Designing a nanobody against an LCCL domain

The binder covers a patch built mostly from loops, edged by helix and strand, on an LCCL domain-containing protein from Ciona intestinalis. All structures and effects described here are computed, with none measured experimentally.

Target sequence: MASILAIQKLVDQIKLQLQPVVRVDCVTQDKNIWAGKYLALCPANCNNLTIASLKLWGFLVYTGDSRICQAAIHSGNLNATGGLVKIEKTTGVQKYFGITRNGLTSRSSTFYPSSFQVKPAV

Starting nanobody: QVQLQESGGGLVQAGGSLRLSCAASGYTGTPYVMGWYRQAPGKEREFVAAISSDGRTGYADSVKGRFTISRDNAKNTVYLQMNSLKPEDTAVYYCAARLDPDDPDDYWGQGTQVTVSS

Co-folded model of the target and the binder:
């Protein structure tokens, strides 16, 4: 039988590996989430252009004022059904390059104090 | 027409301090983001620091803890306080502005030289 101490140690290791899960909507920007690394739970249909003007700058590295779930689809880490993605904040970069990918067009030549990357939820 | 004017560059001994300023003229609003890039000879321009109109700041890892960016929105002016300067900080420092979130254009100053001697 596992001891209470061994169970406690396992629980502590799980907590250290867990990242906060943040439920967001299709227009939530990374700048509005305080965590430096987090799992974003995106709703379906964030590729719907009728939601609003696209606020998306970059390609694989996005400005911090880009919409999380649109970046997730654009980068190829989600499709239109939504789901979980991992977001990691990084510093601002020299230049952001826009491109059309996965039905979304991002803009270029805009900077912001911070950036983020989208990675698979693991 | 929008113009960015840097000032405050110069020659300083390692460990010293400088304060750069950049004033935006020809724009009646508050610039959405202002910041600093630098370029050493033979190298690509690199991000140094930026500050948004709501006060969010960001720094390159190489300058965190040594440089502080601030802004005066009434004057459309951004400042870079550079402390604990090192020879590798030697570069031309460029002010940059993103005036509006939906404007695709960035604006750049002419640059000011910072030279840090050992």
């Amino acid at each position: 039988m596992a001891s209470i101490l061994a169970i406690q140690k396992l629980v502590d290791q799980i907590k250290l590996q867990l990242q906060p899960v943040v439920r967001v909507d299709c227009v939530t920007q990374d700048k509005n989430i305080w965590a430096g690394k987090y799992l974003a739970l995106c709703p379906a249909n964030c590729n719907n252009l009728t939601i609003a003007s696209l606020k998306l700058w970059g390609f694989l590295v996005y400005t911090g004022d880009s919409r999380i779930c649109q970046a997730a689809i654009h980068s190829g880490n989600l499709n239109a059904t939504g789901g979980l993605v991992k977001i990691e904040k990084t510093t601002g970069v020299q230049k952001y390059f826009g491109i059309t990918r996965n039905g979304l067009t991002s803009r270029s030549s805009t900077f912001y104090p911070s950036s983020f990357q989208v990675k698979p939820a693991v | 027409q929008v113009q960015l004017q840097e000032s405050g560059g110069g020659l300083v001994q390692a460990g010293g301090s400088l304060r750069l300023s950049c004033a935006a003229s020809g724009y009646t609003g508050t610039p959405y983001v202002m910041g600093w890039y630098r370029q050493a000879p033979g190298k690509e321009r690199e991000f140094v620091a930026a500050i948004s109109s709501d006060g969010r700041t960001g720094y390159a890892d190489s300058v965190k803890g040594r440089f502080t960016i601030s802004r005066d929105n009434a004057k459309n002016t951004v400042y870079l306080q550079m402390n604990s300067l090192k020879p590798e900080d030697t570069a031309v420092y460029y002010c940059a502005a993103r005036l509006d979130p939906d404007d695709p254009d960035d604006y750049w100053g002419q640059g000011t030289q910072v030279t840090v001697s050992s």

Numbering runs sequentially along each chain, without an antibody scheme. Residues belong to the binder unless marked as the target's. Each design is compared with the baseline, the best so far.

1. What does R56→S/G58→S/D106→H do, given that CDR2's R56 hydrogen-bonds to the backbone of target K31, G58 grazes target P113, and CDR3's D106 rests on target F111? It is predicted to diminish binding greatly. No reliable pose emerges, so the cause is uncertain.

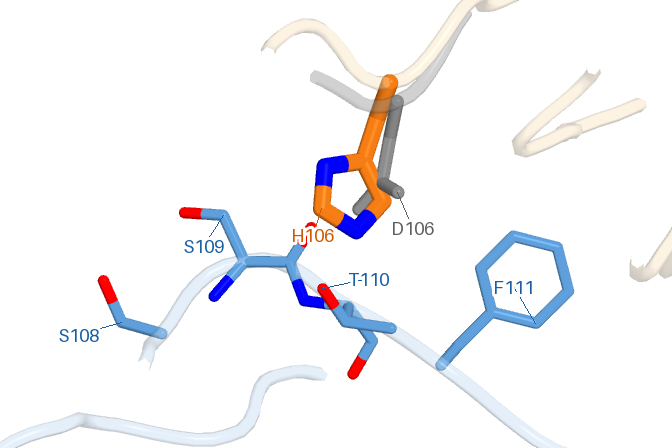
D106→H is overlaid on the baseline pose near target T110 and F111, with the old side chain gray, the new one orange and the target blue. Each close-up shows one of several predicted models, with close polar atoms joined by dashes; the text goes by what most predictions agree on, which may be fewer bonds.

2. In CDR1, Y32 hydrogen-bonds to target D65 and V33 meets target F111, Y112 and P113, while CDR3's P101 brushes target W57. How does Y32→F/V33→I/P101→M fare? The modelled interaction gets much weaker, with no dependable pose. Phenylalanine lacks the hydroxyl that bonded to the aspartate, which may contribute.

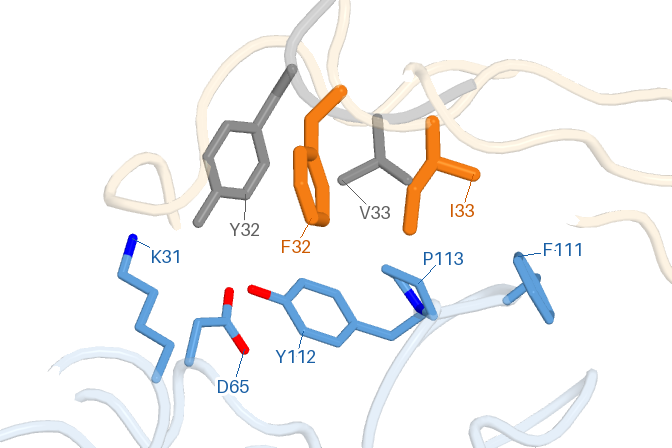
V33→I and Y32→F appear with target D65, F111 and Y112.

3. What follows from V33→S/R56→K/D103→E, where V33 lies against target rings, R56 against target K31, and D103 has no steady partner? Predicted binding drops sharply, and the pose is unresolved. Small, polar serine probably covers the rings poorly, though no replacement is isolated.

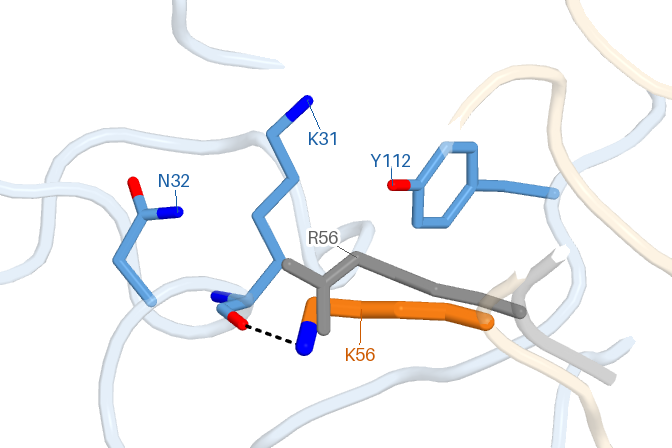
R56→K is shown beside target K31 and N32.

4. How does R56→D/D103→T/D106→E compare, replacing the partners of target K31 and F111 and the unengaged D103? The modelled interaction is far weaker. E106 hydrogen-bonds to target T110, and D54 gains a salt bridge to target K31, but D56 and T103 hardly reach the target. Y37 loses its bond to target V93, A50 its packing on target F111, and D102 its bridge to target R107; these losses may outweigh the gains.

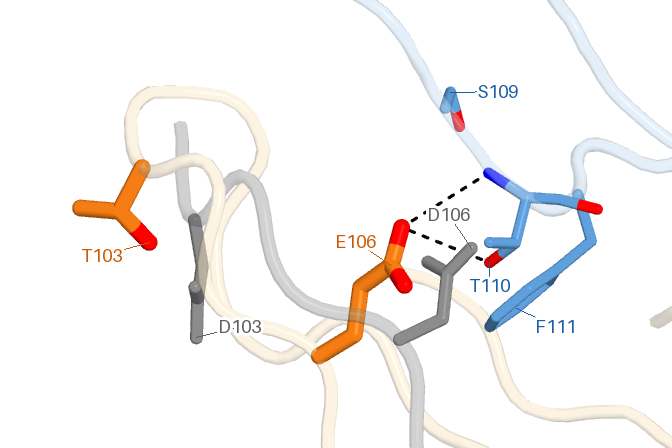
D106→E and D103→T are drawn with target S109, T110 and F111.

5. What about R56→D/G58→V/D106→Q, at positions touching target K31, P113 (lightly) and F111? A large loss of binding is predicted. Without a trustworthy pose, the contacts offer no explanation.

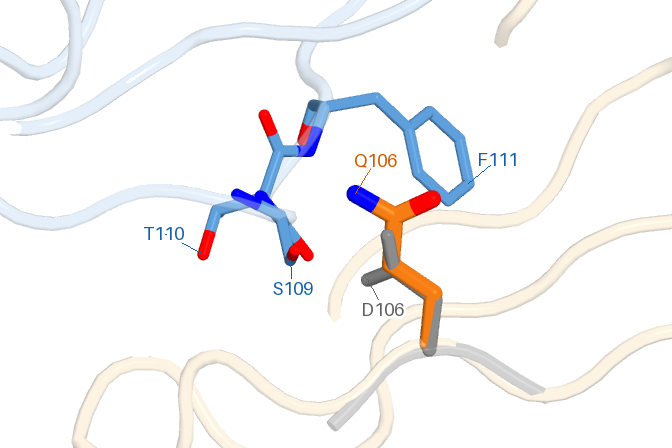
D106→Q is overlaid on the baseline pose near target T110 and F111.

6. R56 holds target K31, Y59 skims target T91, and CDR3's A96 touches target F111. What does R56→H/Y59→Q/A96→L bring? The modelled interaction gets weaker. H56 packs on target K31, Y112 and P113 and hydrogen-bonds to target S114; L96 still meets target F111, and Q59 stays peripheral. Losing the backbone bond to target K31 may cost more than the new contacts repay.

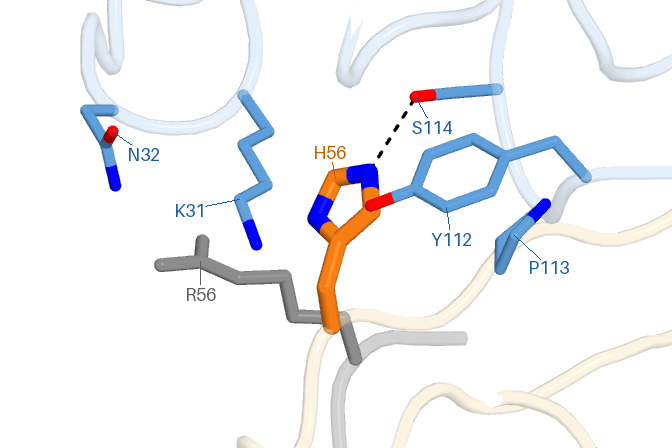
R56→H appears among target K31, Y112, P113 and S114.

7. CDR2's S52 grazes target Y112, A96 touches target F111, and D102 forms salt bridges with target K55 and R107. What does S52→D/A96→R/D102→Y do? It is predicted to boost binding, and all three replacements enter the baseline. D52 hydrogen-bonds to target Y112, R96 reaches the backbone of target Q94 and T110, and Y102 packs on target W57 and R107. Added hydrogen bonds and aromatic packing plausibly outweigh the exposed salt bridges, though the credit is shared.

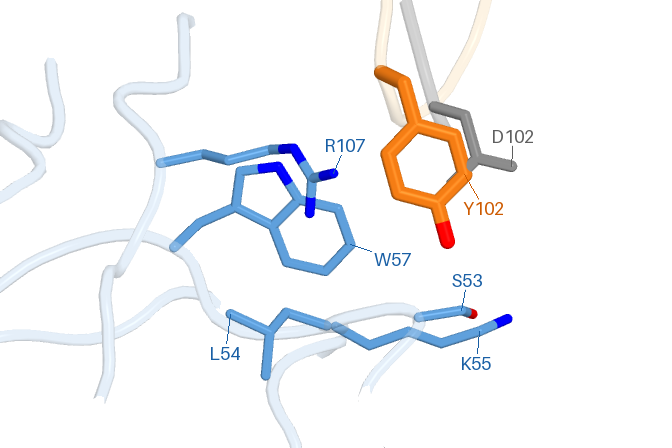
D102→Y is shown with target K55, W57 and R107.

8. CDR2's A50 sits against target F111 and P113, R56 against target K31, and G58 near target P113. How does A50→W/R56→D/G58→V fare? The modelled interaction weakens greatly, leaving no credible pose. Tryptophan may be too bulky here, and aspartate cannot donate arginine's hydrogen bond.

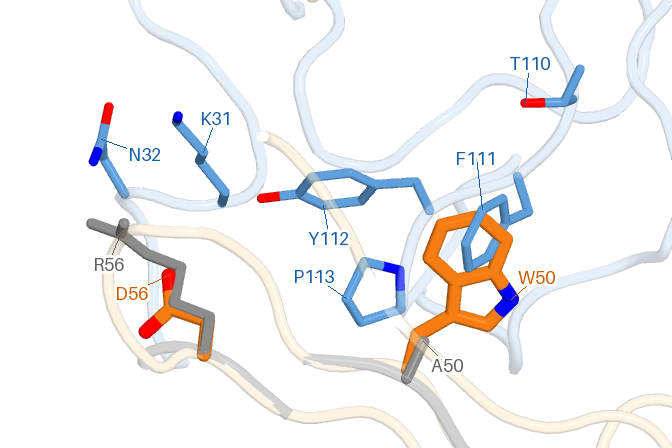
A50→W and R56→D are overlaid on the baseline pose near target K31, F111 and P113.

9. What comes of M34→W/A97→I/R98→L, when M34 and A97 only brush target F111, and CDR3's R98 bonds to its backbone and salt-bridges target D65? Binding is predicted to fall steeply, and the pose is uncertain. Leucine can make neither polar contact, a plausible cause.

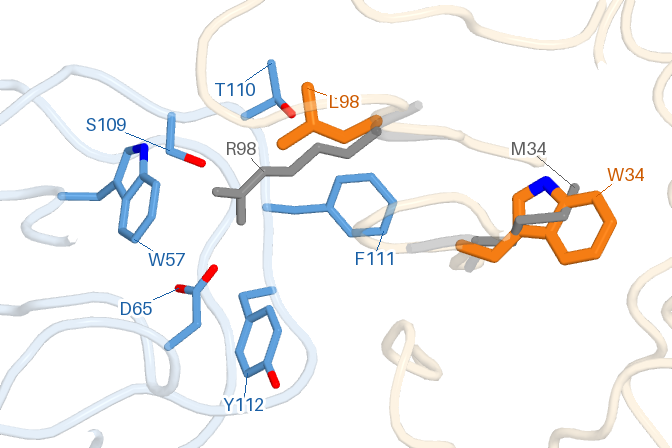
R98→L and M34→W are overlaid on the baseline pose near target D65 and F111.

10. What happens with A50→T/I51→V/R98→L, where A50 packs on target F111 and P113, I51 skims that proline, and R98 pairs with target D65? The modelled interaction is much weaker, with no settled pose. R98→L is shared with design 9, which strengthens suspicion of it without isolating it.

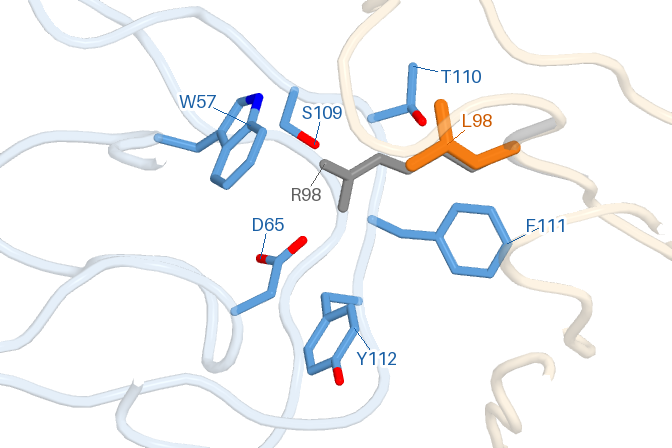
R98→L is overlaid on the baseline pose beside target D65 and F111.

11. G58 borders target P113, R98 pairs with target D65, and Y102 covers target W57 and R107. What is the effect of G58→D/R98→S/Y102→D? It is predicted to diminish binding severely and yields no reliable pose. Serine, though polar, probably lacks the reach and charge needed at 98.

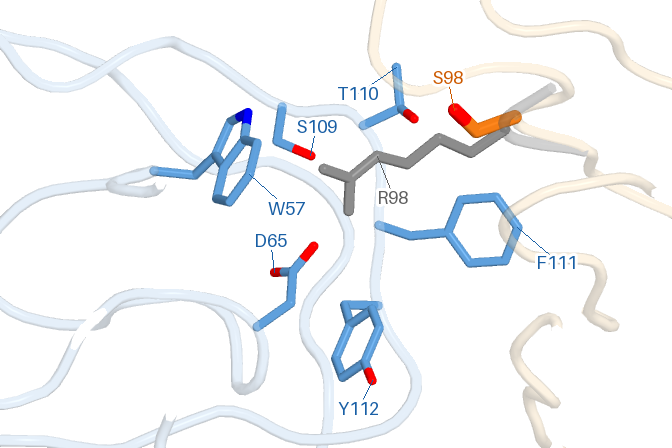
R98→S is overlaid on the baseline pose near target D65 and F111.

12. How does Y32→F/R56→S/R96→K compare, replacing residues that hydrogen-bond to target D65, K31, and Q94 and T110, respectively? The modelled interaction gets far weaker, and no pose is dependable. Lysine preserves the charge at 96, so the lost hydroxyl at 32 and shortened side chain at 56 are likelier suspects.

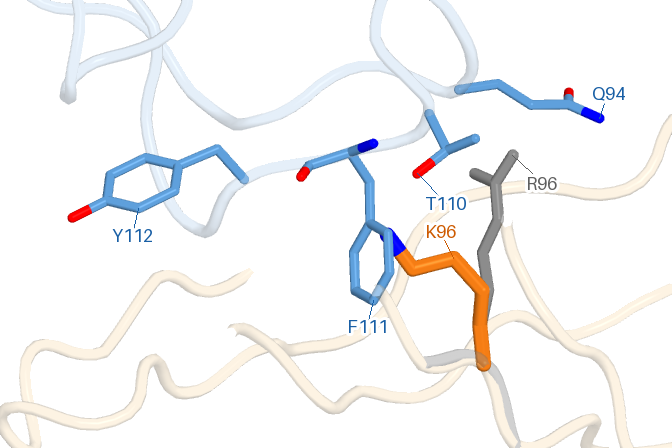
R96→K is overlaid on the baseline pose with target Q94, T110 and F111.

13. Y32 contacts target D65 and Y112, G58 grazes target P113, and D106 now rests on target T110. What does Y32→I/G58→N/D106→Y do? Predicted binding declines greatly, without a convincing pose. Like phenylalanine, isoleucine cannot hydrogen-bond to target D65, which may be part of the reason.

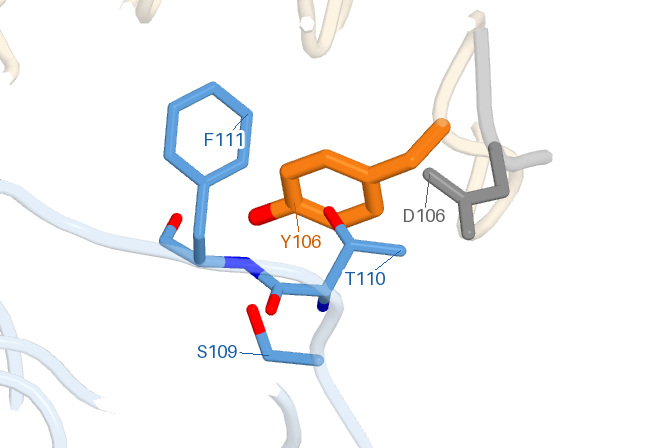
D106→Y is overlaid on the baseline pose near target S109, T110 and F111.

14. Y59 skims target T91, R96 bonds to the backbone of target Q94 and T110, and D106 rests on target T110. What does Y59→Q/R96→K/D106→A do? The modelled interaction gets stronger, and this design becomes the baseline. K96 keeps only the bond to target T110, while Q59 and A106 touch the same residues as before. These contacts do not explain the gain. Y59→Q and R96→K each appeared in a weaker design, showing how companion replacements can confound a judgment.

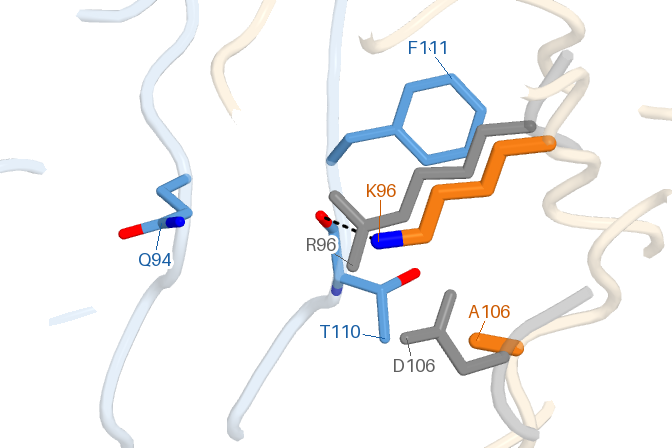
R96→K and D106→A appear with target Q94, T110 and F111.

15. What results from A50→M/T57→D/G58→D, where A50 meets target F111 and P113 and the other two brush that proline? It is predicted to diminish binding greatly, with the pose unresolved. Extra bulk and two negative charges may suit this nonpolar spot poorly.

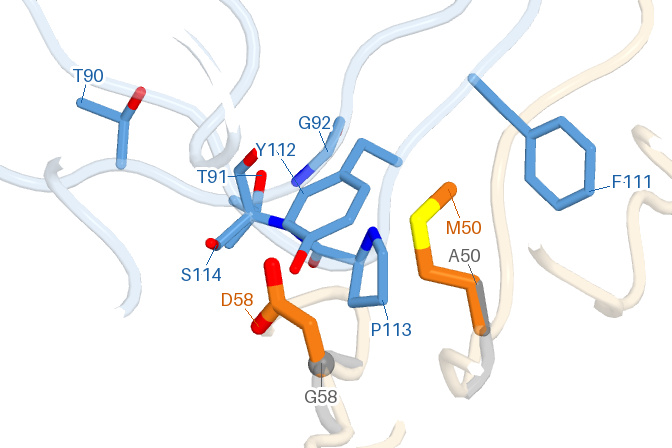
A50→M and G58→D are overlaid on the baseline pose near target F111 and P113.

16. K96 bonds to target T110, A106 packs on it, and Y102 lies against target K55, W57 and R107. How does K96→A/Y102→D/A106→D, restoring three starting residues, fare? The modelled interaction becomes much weaker. D102 salt-bridges target K55 and D106 hydrogen-bonds to target T110, but these apparently cannot make up for the lost backbone bond and aromatic packing.

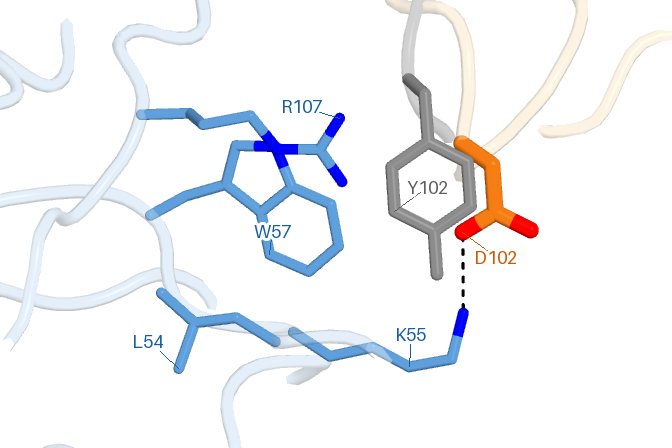
Y102→D is drawn with target K55, W57 and R107.

17. R56 bonds to target K31 and N32, despite sharing the lysine's charge; Y102 covers target W57, and A106 touches target T110. What does R56→D/Y102→D/A106→H do? It is predicted to diminish binding. D102 salt-bridges target K55 and R107, D52 and D54 pair with target K31, and H106 bonds to the backbone of target S109. However, D56 makes little contact, and both 101 and 102 stop packing on target W57, suggesting that charge pairing substitutes poorly for close fit.

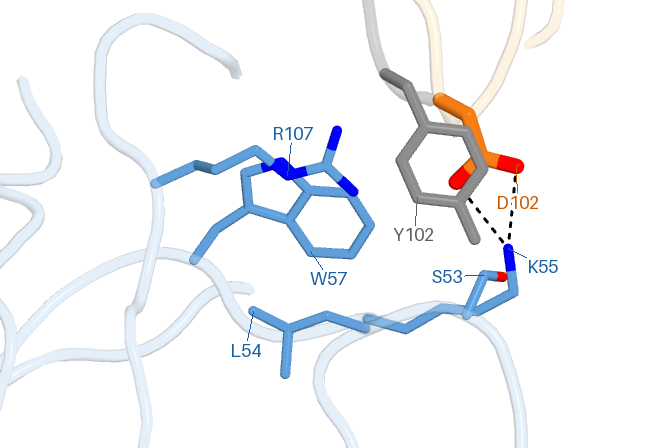
Y102→D appears beside target K55, W57 and R107.

The best overall is design 14, carrying S52→D/Y59→Q/A96→K/D102→Y/D106→A relative to the start. Its modelled interaction is far stronger than the starting one, and its interface is confidently predicted.

Final nanobody: QVQLQESGGGLVQAGGSLRLSCAASGYTGTPYVMGWYRQAPGKEREFVAAIDSDGRTGQADSVKGRFTISRDNAKNTVYLQMNSLKPEDTAVYYCKARLDPYDPDAYWGQGTQVTVSS

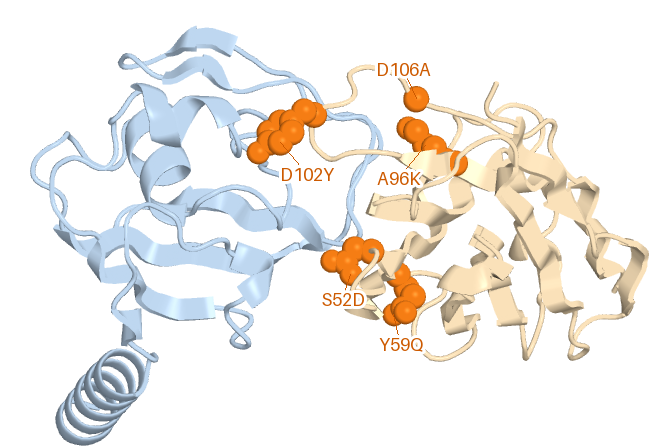
The final complex has the target in pale blue, the binder in pale orange, and side chains changed from the start as orange spheres.

The predictions favor covering target F111, Y112 and P113 with compact nonpolar V33 and A50, flanked by framework Y37 and F47. Around this core, they favor the Y32 hydroxyl and positive R98 facing target D65, an aspartate at 52 bonding to target Y112, and the long R56 reaching target K31 and N32. A long, positive side chain at 96 reaches the backbone of target T110, an aromatic at 102 covers target W57 and R107, and alanine suffices at 106.

The predictions disfavor enlarging A50 or G58, replacing Y32, R56 or R98, and trading packing on target W57 for salt bridges. Because every design combines replacements, these preferences remain inferences about individual positions.